The target was an M60 family metallopeptidase from an unclassified Streptomyces, possibly a single domain of it.

Target: MHQQFAYRPAGLTEVSVNIYSLAAQRIFGQTSNLLTVNTTTGLNWFQTALPKLGTPGLSFATSFGAYEKLVSLRQLELAFGTGIWPRLHRLIREENPQSDWQTQDALRWSNFATYTSRISGYDLTDFYVDKWAYPIDADGKAALAALNLPTPPVDPSTLTD

Starting minibinder: MTVKELMEKVIKRLAPYDVLAILEADEIVEDGLEKGASLDEIDEKLEEFEEEAKEFYKKKANQ

Backbone model:
């Protein structure tokens, strides 16, 4: 089994690699790829993605391109700081969740959501489920609710660079 | 050795496993520099972290 899939849900594996690319751009003072304007539409990736959020029939897997999906991860950085990612990596290494079963991708989605909620200190159910339509199943929603965390004071799904 | 050379070494060793491990290593370097640690002291902490991270990835590869 490939090491890059050890804990990440399949639908985030390639997108989350770009967290590093965004960090490199910030270190070198470069404009974020998320602010690149598509010359056909005249919109950057925030402007492309945000109008879709919360609409009926939305699916994270099928309604968004890769850079739009990356907007959701950048919004977590904007809301809670980029330190969320090293903390996530430490937490997963420490707790070592079992998620290697062929049918356990749903658990990987739930773990991503619950770990990032624990790290931020806020219940991110609305952000993941209602806004971005992450494929969080009923068990994952129950796990989020069981954390008993407050609603974020600022809705992360509204944040842009 | 420079901070740049130290980070280049760490990136090379960790990138095959997980780019998020690189961000954890960067945090170790930044914390060490803020506290006035020598680059040798920081490198020692990075080696400990890298061994812990590699052990985790080995466990996951065998699952």
């Amino acid at each position: 089994m490939h090491q890059q899939f050890a804990y990440r849900p399949a639908g985030l594996t390639e997108v989350s690699v770009n967290i590093y690319s965004l960090a490199a751009q910030r270190i070198f003072g470069q404009t974020s790829n998320l602010l690149t304007v598509n010359t056909t539409t005249g919109l950057n990736w925030f402007q492309t993605a945000l109008p879709k959020l919360g609409t009926p029939g939305l699916s994270f897997a099928t309604s968004f391109g890769a850079y739009e999906k990356l907007v959701s991860l950048r919004q977590l950085e904007l809301a809670f700081g980029t330190g969320i990612w090293p903390r996530l990596h430490r937490l997963i290494r420490e707790e070592n969740p079992q998620s290697d079963w062929q049918t356990q991708d749903a658990l990987r989605w739930s773990n991503f959501a619950t770990y990032t909620s624990r790290i931020s200190g806020y219940d991110l159910t609305d952000f993941y489920v209602d806004k971005w339509a992450y494929p969080i199943d009923a068990d994952g929603k129950a796990a989020l609710a069981a954390l008993n965390l407050p609603t974020p004071p600022v809705d992360p799904s509204t944040l842009t660079d | 050795m420079t901070v740049k050379e130290l980070m280049e070494k760490v990136i090379k060793r960790l990138a095959p496993y997980d780019v998020l491990a690189i961000l954890e290593a960067d945090e170790i370097v930044e914390d060490g520099l803020e506290k006035g640690a020598s680059l040798d002291e920081i490198d020692e902490k990075l080696e400990e972290f890298e061994e812990e991270a590699k052990e985790f990835y080995k466990k996951k590869a065998n699952q």

All structures and outcomes here were computed, so they are plausible predictions that no measurement has verified.

## Variant 1

The binder was changed by D18->S, L20->F, L23->Q and A61->M. Its loop residue D18 had hydrogen-bonded to target Y7 and paired with target R8. On helix 2, L20 had rested against target I19, W85 and H89, and L23 against W85, while A61 only grazed the target's N-terminus. Predicted binding was impaired, and the model could not place the binder reliably. Losing a salt bridge and altering both leucines may each have contributed.

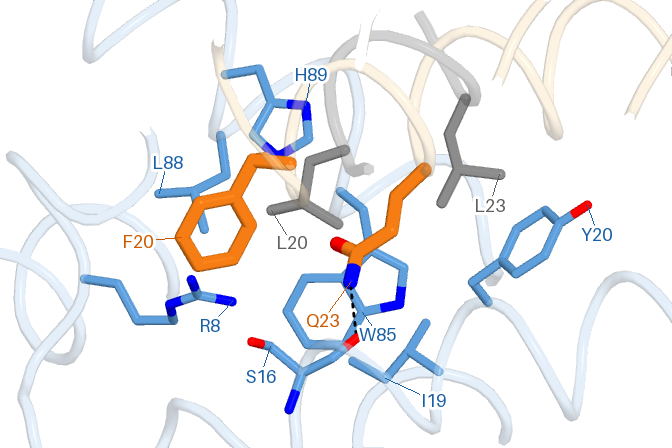
L20->F and L23->Q near target I19, W85 and H89, with old side chains gray, new ones orange and target residues blue. Each close-up shows one of several predicted models, with close polar atoms joined by dashes; the text goes by what most predictions agree on, which may be fewer bonds.

## Variant 2

F49->Y and K60->Q lay on helix 3, where F49 had contacted target H89 and R93, and K60 had hydrogen-bonded to target N96 and the P97 backbone. Predicted association was favored over the starting design, making this the running best. Y49 kept the same partners, while Q60 kept those hydrogen bonds and added one to the target A6 backbone. An amide, both donor and acceptor, may suit these loops, though neither substitution was tested alone.

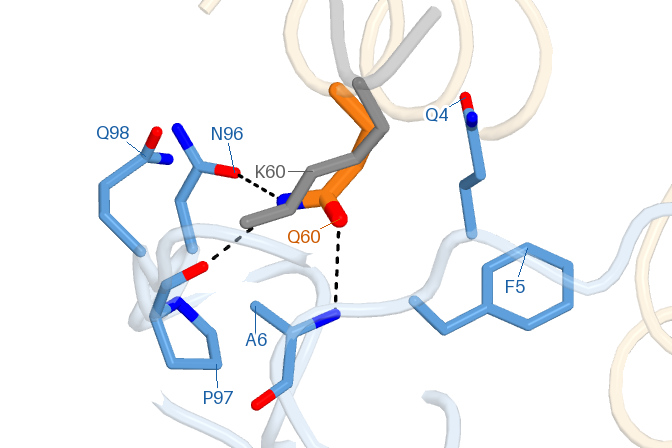
K60->Q beside target A6, N96 and P97.

## Variant 3

I11->Q replaced a helix 1 residue that just brushed target Y20. From what the model said, it likely had no effect on binding, and it was not kept. Q11 hydrogen-bonded to target Y20, but such a bond may only repay the cost of displacing water.

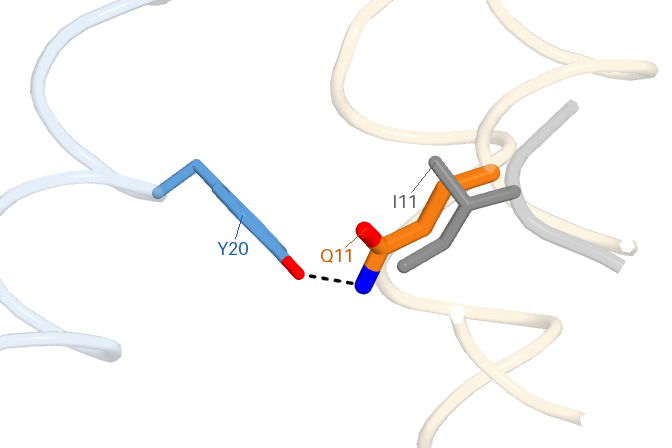
I11->Q beside target Y20.

## Variant 4

I22->M and Y57->E came together. Binder I22 had leaned on target Y20, and Y57 had touched target F5 and hydrogen-bonded to H89. The pair greatly destabilized the predicted complex and was dropped. No dependable arrangement emerged. Trading an aromatic ring for a short, charged side chain was the more drastic change and the likelier cause.

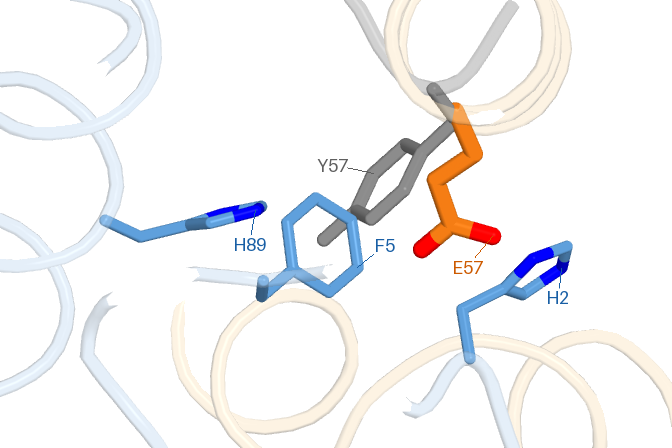
Y57->E near target F5 and H89.

## Variant 5

Binding was evaluated for D26->V, at a helix 2 position with no lasting target contact. It helped predicted binding greatly and became the running best. V26 settled against target Y20, and helix 1 gained contacts, with binder V3 and K4 reaching target F28 and M7 reaching I27. A few contacts elsewhere were lost. Removing a carboxylate from beside this hydrophobic patch probably let both helices lie against it.

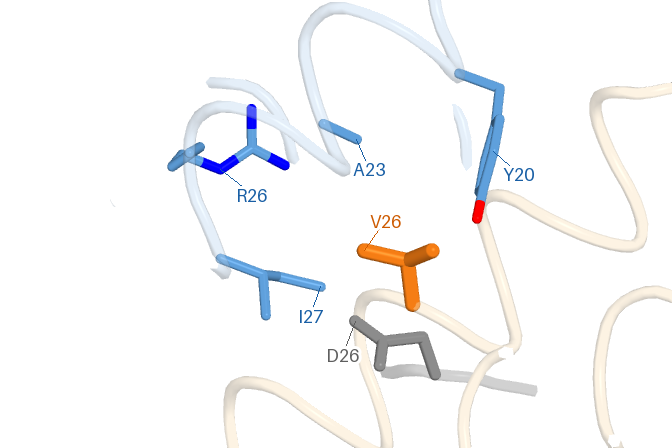
D26->V among target Y20, A23, R26 and I27.

## Variant 6

The binder was changed by L23->E and Y49->D. L23 had lain against target I19 and W85, whereas Y49 now only skimmed target H89 and R93. Predicted binding was severely impaired, so both were discarded. The binder's placement became uncertain, plausibly because a charge sat poorly against isoleucine and tryptophan, though D49 may have shared the blame.

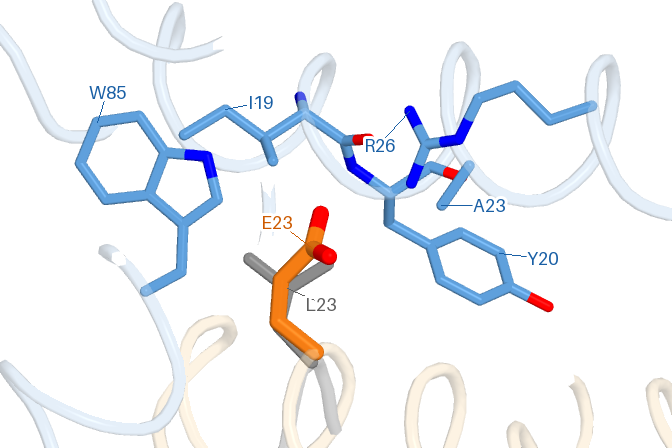
L23->E near target I19, Y20 and W85.

## Variant 7

L20->M altered a binder leucine nestled among target Y7, W85, L88 and H89. Predicted association was strongly disfavored relative to the running best, which stood. The model found no trustworthy docking. Since methionine is also hydrophobic, the site appeared to need leucine's particular branched shape.

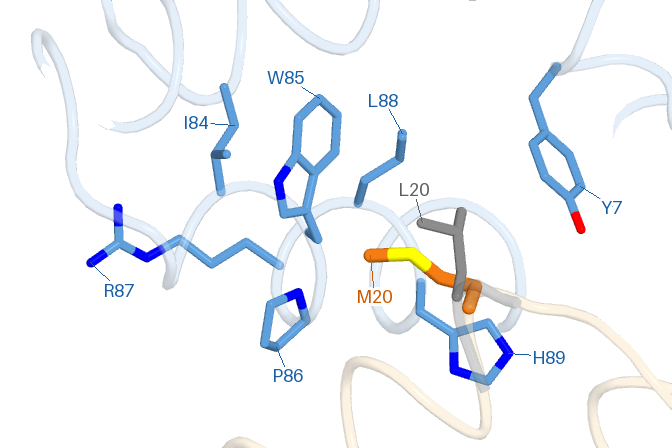
L20->M, laid onto the earlier design's pose, among target Y7, W85, L88 and H89.

## Variant 8

This variant combined L20->R, V26->L, E27->N and F56->Y. Binder L20 had filled its pocket, V26 had touched target Y20, E27 had paired with target R90, and F56 had contacted target R93 and N96. From what the model said, the set likely diminished binding sharply, and it was rejected.

The binder shifted. R20 touched target F5 and H89 but not W85 or L88, and N27 exchanged the salt bridge for a hydrogen bond to target T82. L26 reached further, to target A23 and I27, while Y56 lost N96. An arginine unsuited to the hydrophobic pocket was a plausible cause.

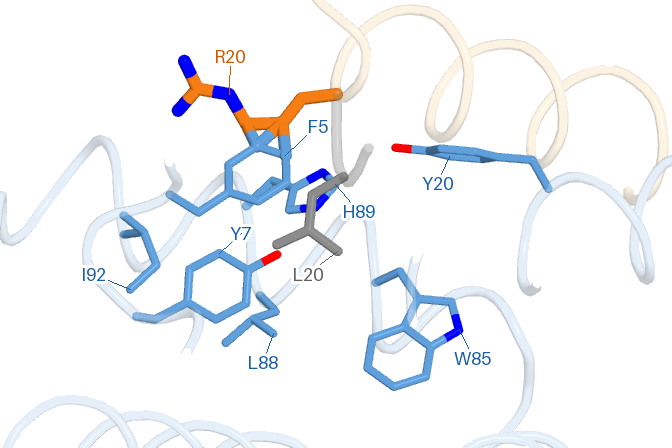
L20->R near target F5, W85, L88 and H89.

## Variant 9

K4->M, M7->L, L20->Y and E27->D were made together. Binder K4 had touched target F28, and M7 target Y20 and I27, with L20 in its pocket and E27 bridging to target R90. The combination strongly destabilized the predicted complex and was not kept.

The binder again moved. M4 and L7 stayed at target F28, but Y20 of the binder left the pocket's W85 and L88 to touch target R8 and H89, and D27 lost the bridge. Tyrosine may have been too bulky and aspartate too short.

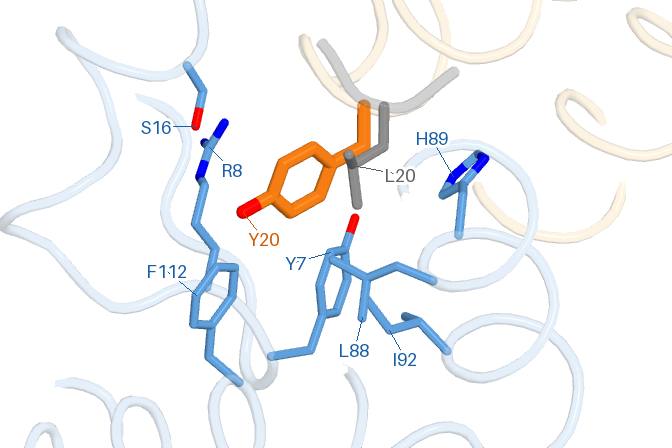
L20->Y near target R8, L88 and H89.

## Variant 10

Binding was evaluated for K4->F, V26->Q, A53->D and F56->Q. Binder K4 had contacted target F28, V26 target Y20, and F56 target R93 and N96; A53 had no steady partner. The set hurt predicted binding badly and was dropped, with no reliable placement. A polar residue at 26 may have undone valine's benefit, but the other substitutions could also have been responsible.

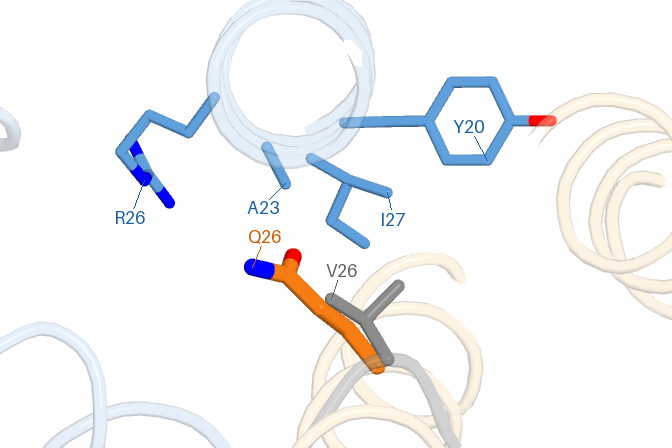
V26->Q near target Y20, A23 and I27.

## Variant 11

The binder was changed by E30->Q, where the glutamate had paired with target R26 and rested on I27. Predicted binding was impaired, and E30 stayed. Q30 made no salt bridge and only grazed target I27, while binder V3 and M7 lost their contacts with target F28 and I27. With size nearly unchanged, the charge was probably what held this end in place.

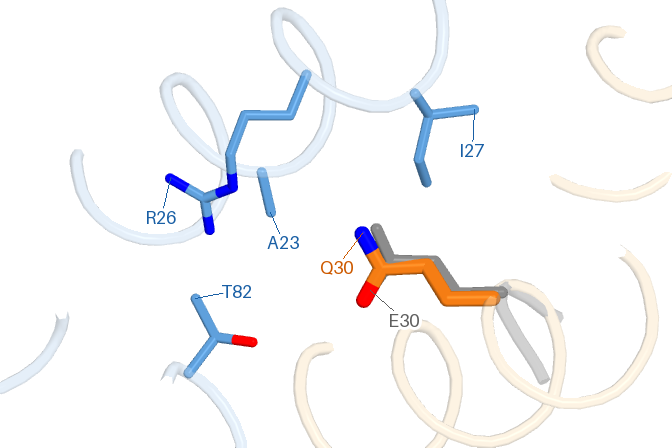
E30->Q beside target R26 and I27.

## Variant 12

This variant carried L23->F, E24->M, Y49->H and F56->I. Binder E24 had hydrogen-bonded to target H89 and paired with both R90 and R93. L23 had contacted target I19 and W85, and Y49 and F56 had lain by target R93. Predicted association was heavily disfavored relative to the running best, which was retained. No convincing complex formed. Methionine could not replace glutamate's salt bridges, a likely but unisolated cost.

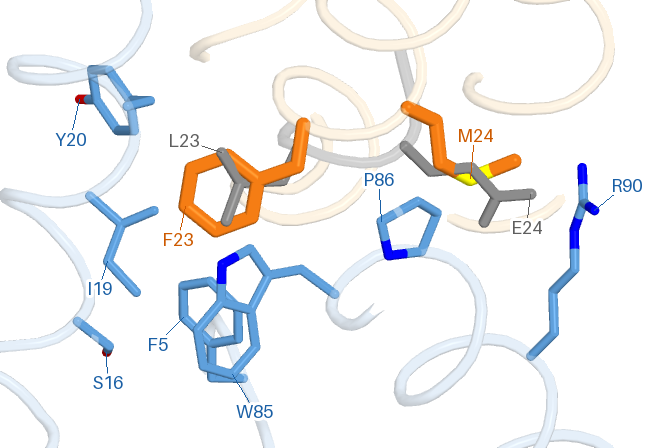
L23->F and E24->M near target I19, W85 and R90.

## Variant 13

M7->L, L20->I, E24->Y and A53->K were introduced together. Binder M7 had touched target Y20 and I27, L20 the pocket at target W85, and E24 the target's H89, R90 and R93; A53 had no regular contact. From what the model said, they likely diminished binding greatly, and none was kept. The binder had no settled position, perhaps because isoleucine branched differently from leucine and tyrosine lacked the needed charge.

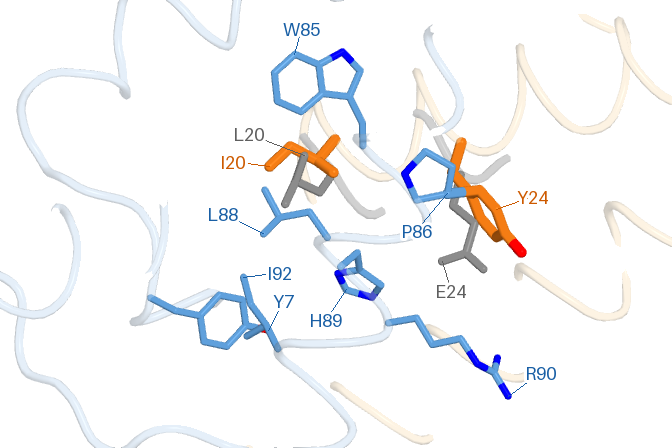
E24->Y and L20->I near target W85, H89 and R90.

## Variant 14

Here the substitutions were L23->R, Y49->W, F56->Y and Q63->H. Binder L23 had covered target I19 and W85, Y49 and F56 had lain by target R93, and Q63 had hydrogen-bonded to target Q98. They severely destabilized the predicted complex and were discarded. The docking was unresolved. As with the other replacements of L23, a poor fit to that hydrophobic surface was plausible but untested alone.

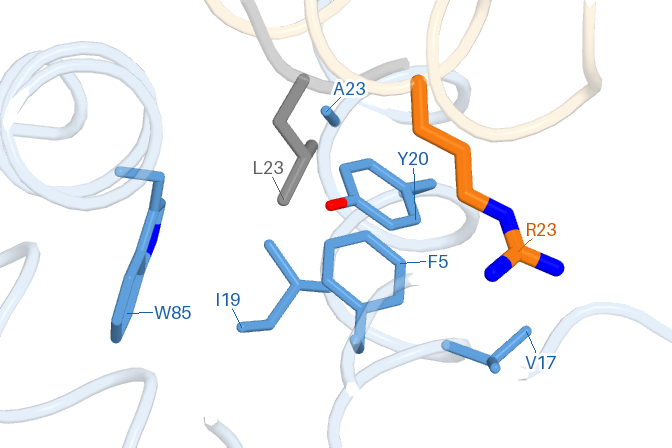
L23->R near target I19, Y20 and W85.

## Variant 15

Binding was evaluated for I11->Q, P16->K, I22->M and K58->E. Binder I11 and I22 had both touched target Y20, while P16 and K58 had no steady partners. The set helped predicted binding and became the running best.

M22 kept the contact, Q11 only brushed target Y20, and K16 and E58 stayed clear of the target, so the contacts did not explain the gain. Methionine's acceptance at 22 did point further toward Y57->E as the problem in variant 4.

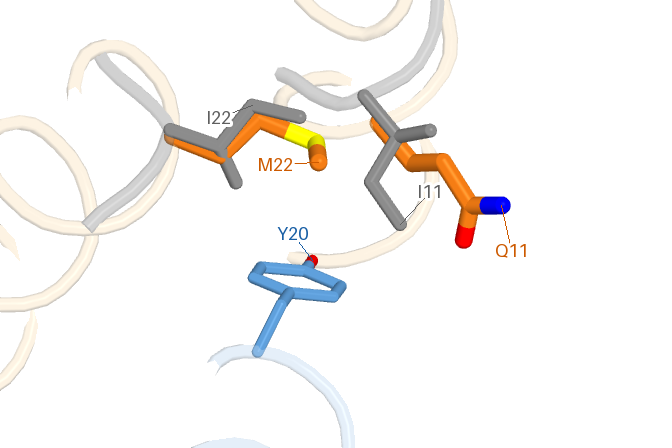
I22->M and I11->Q beside target Y20.

## Variant 16

The binder was changed by A15->G, at a loop position with no persistent target contact. There was no net effect on predicted binding, and A15 was retained. G15 likewise stayed away from the target, so the lost methyl group probably mattered little.

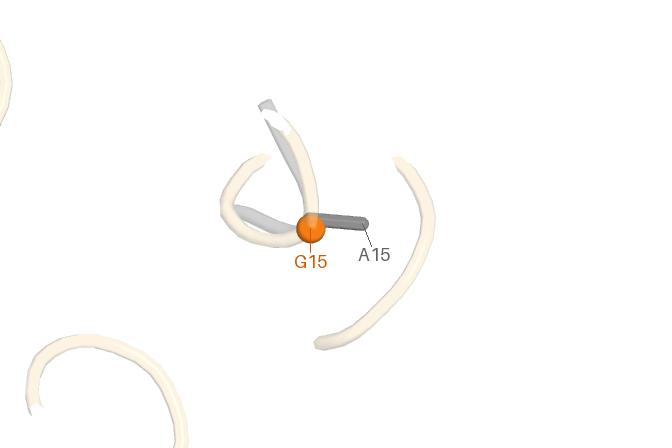
A15->G, with no target residue close enough to be drawn.

## What the target wants

The best design was variant 15, carrying I11->Q, P16->K, I22->M, D26->V, F49->Y, K58->E and K60->Q. Its modelled interface was confident, and its predicted binding was far better than at the start.

Final binder: MTVKELMEKVQKRLAKYDVLAMLEAVEIVEDGLEKGASLDEIDEKLEEYEEEAKEFYEKQANQ

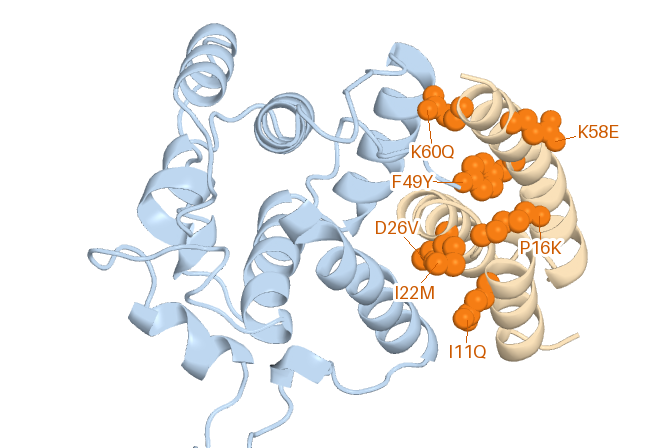
The final complex, with the target pale blue, the binder pale orange and side chains that differ from the start as orange spheres.

The predictions favored an interface centered on binder helix 2. They preferred leucine at 20, among target Y7, W85, L88 and H89, and leucine at 23, against target I19, Y20 and W85. A small hydrophobic residue at 26 suited target Y20 and A23, with M22 alongside and helix 1 covering target I27 and F28.

Around this core, acidic binder residues met target arginines: D18 with R8, E24 with R90 and R93, E27 with R90, E30 with R26, and E52 with R93. On helix 3, the favored design kept aromatic F56 and Y57 against target R93 and F5, and Q60 hydrogen-bonded to target N96.

The clearest things to avoid, each isolated by a single substitution, were aspartate at 26, loss of the charge at 30, and even a mild change from leucine to methionine at 20. The predictions also disfavored replacing L23, E24, E27, F56 or Y57, although that evidence came only from combined substitutions.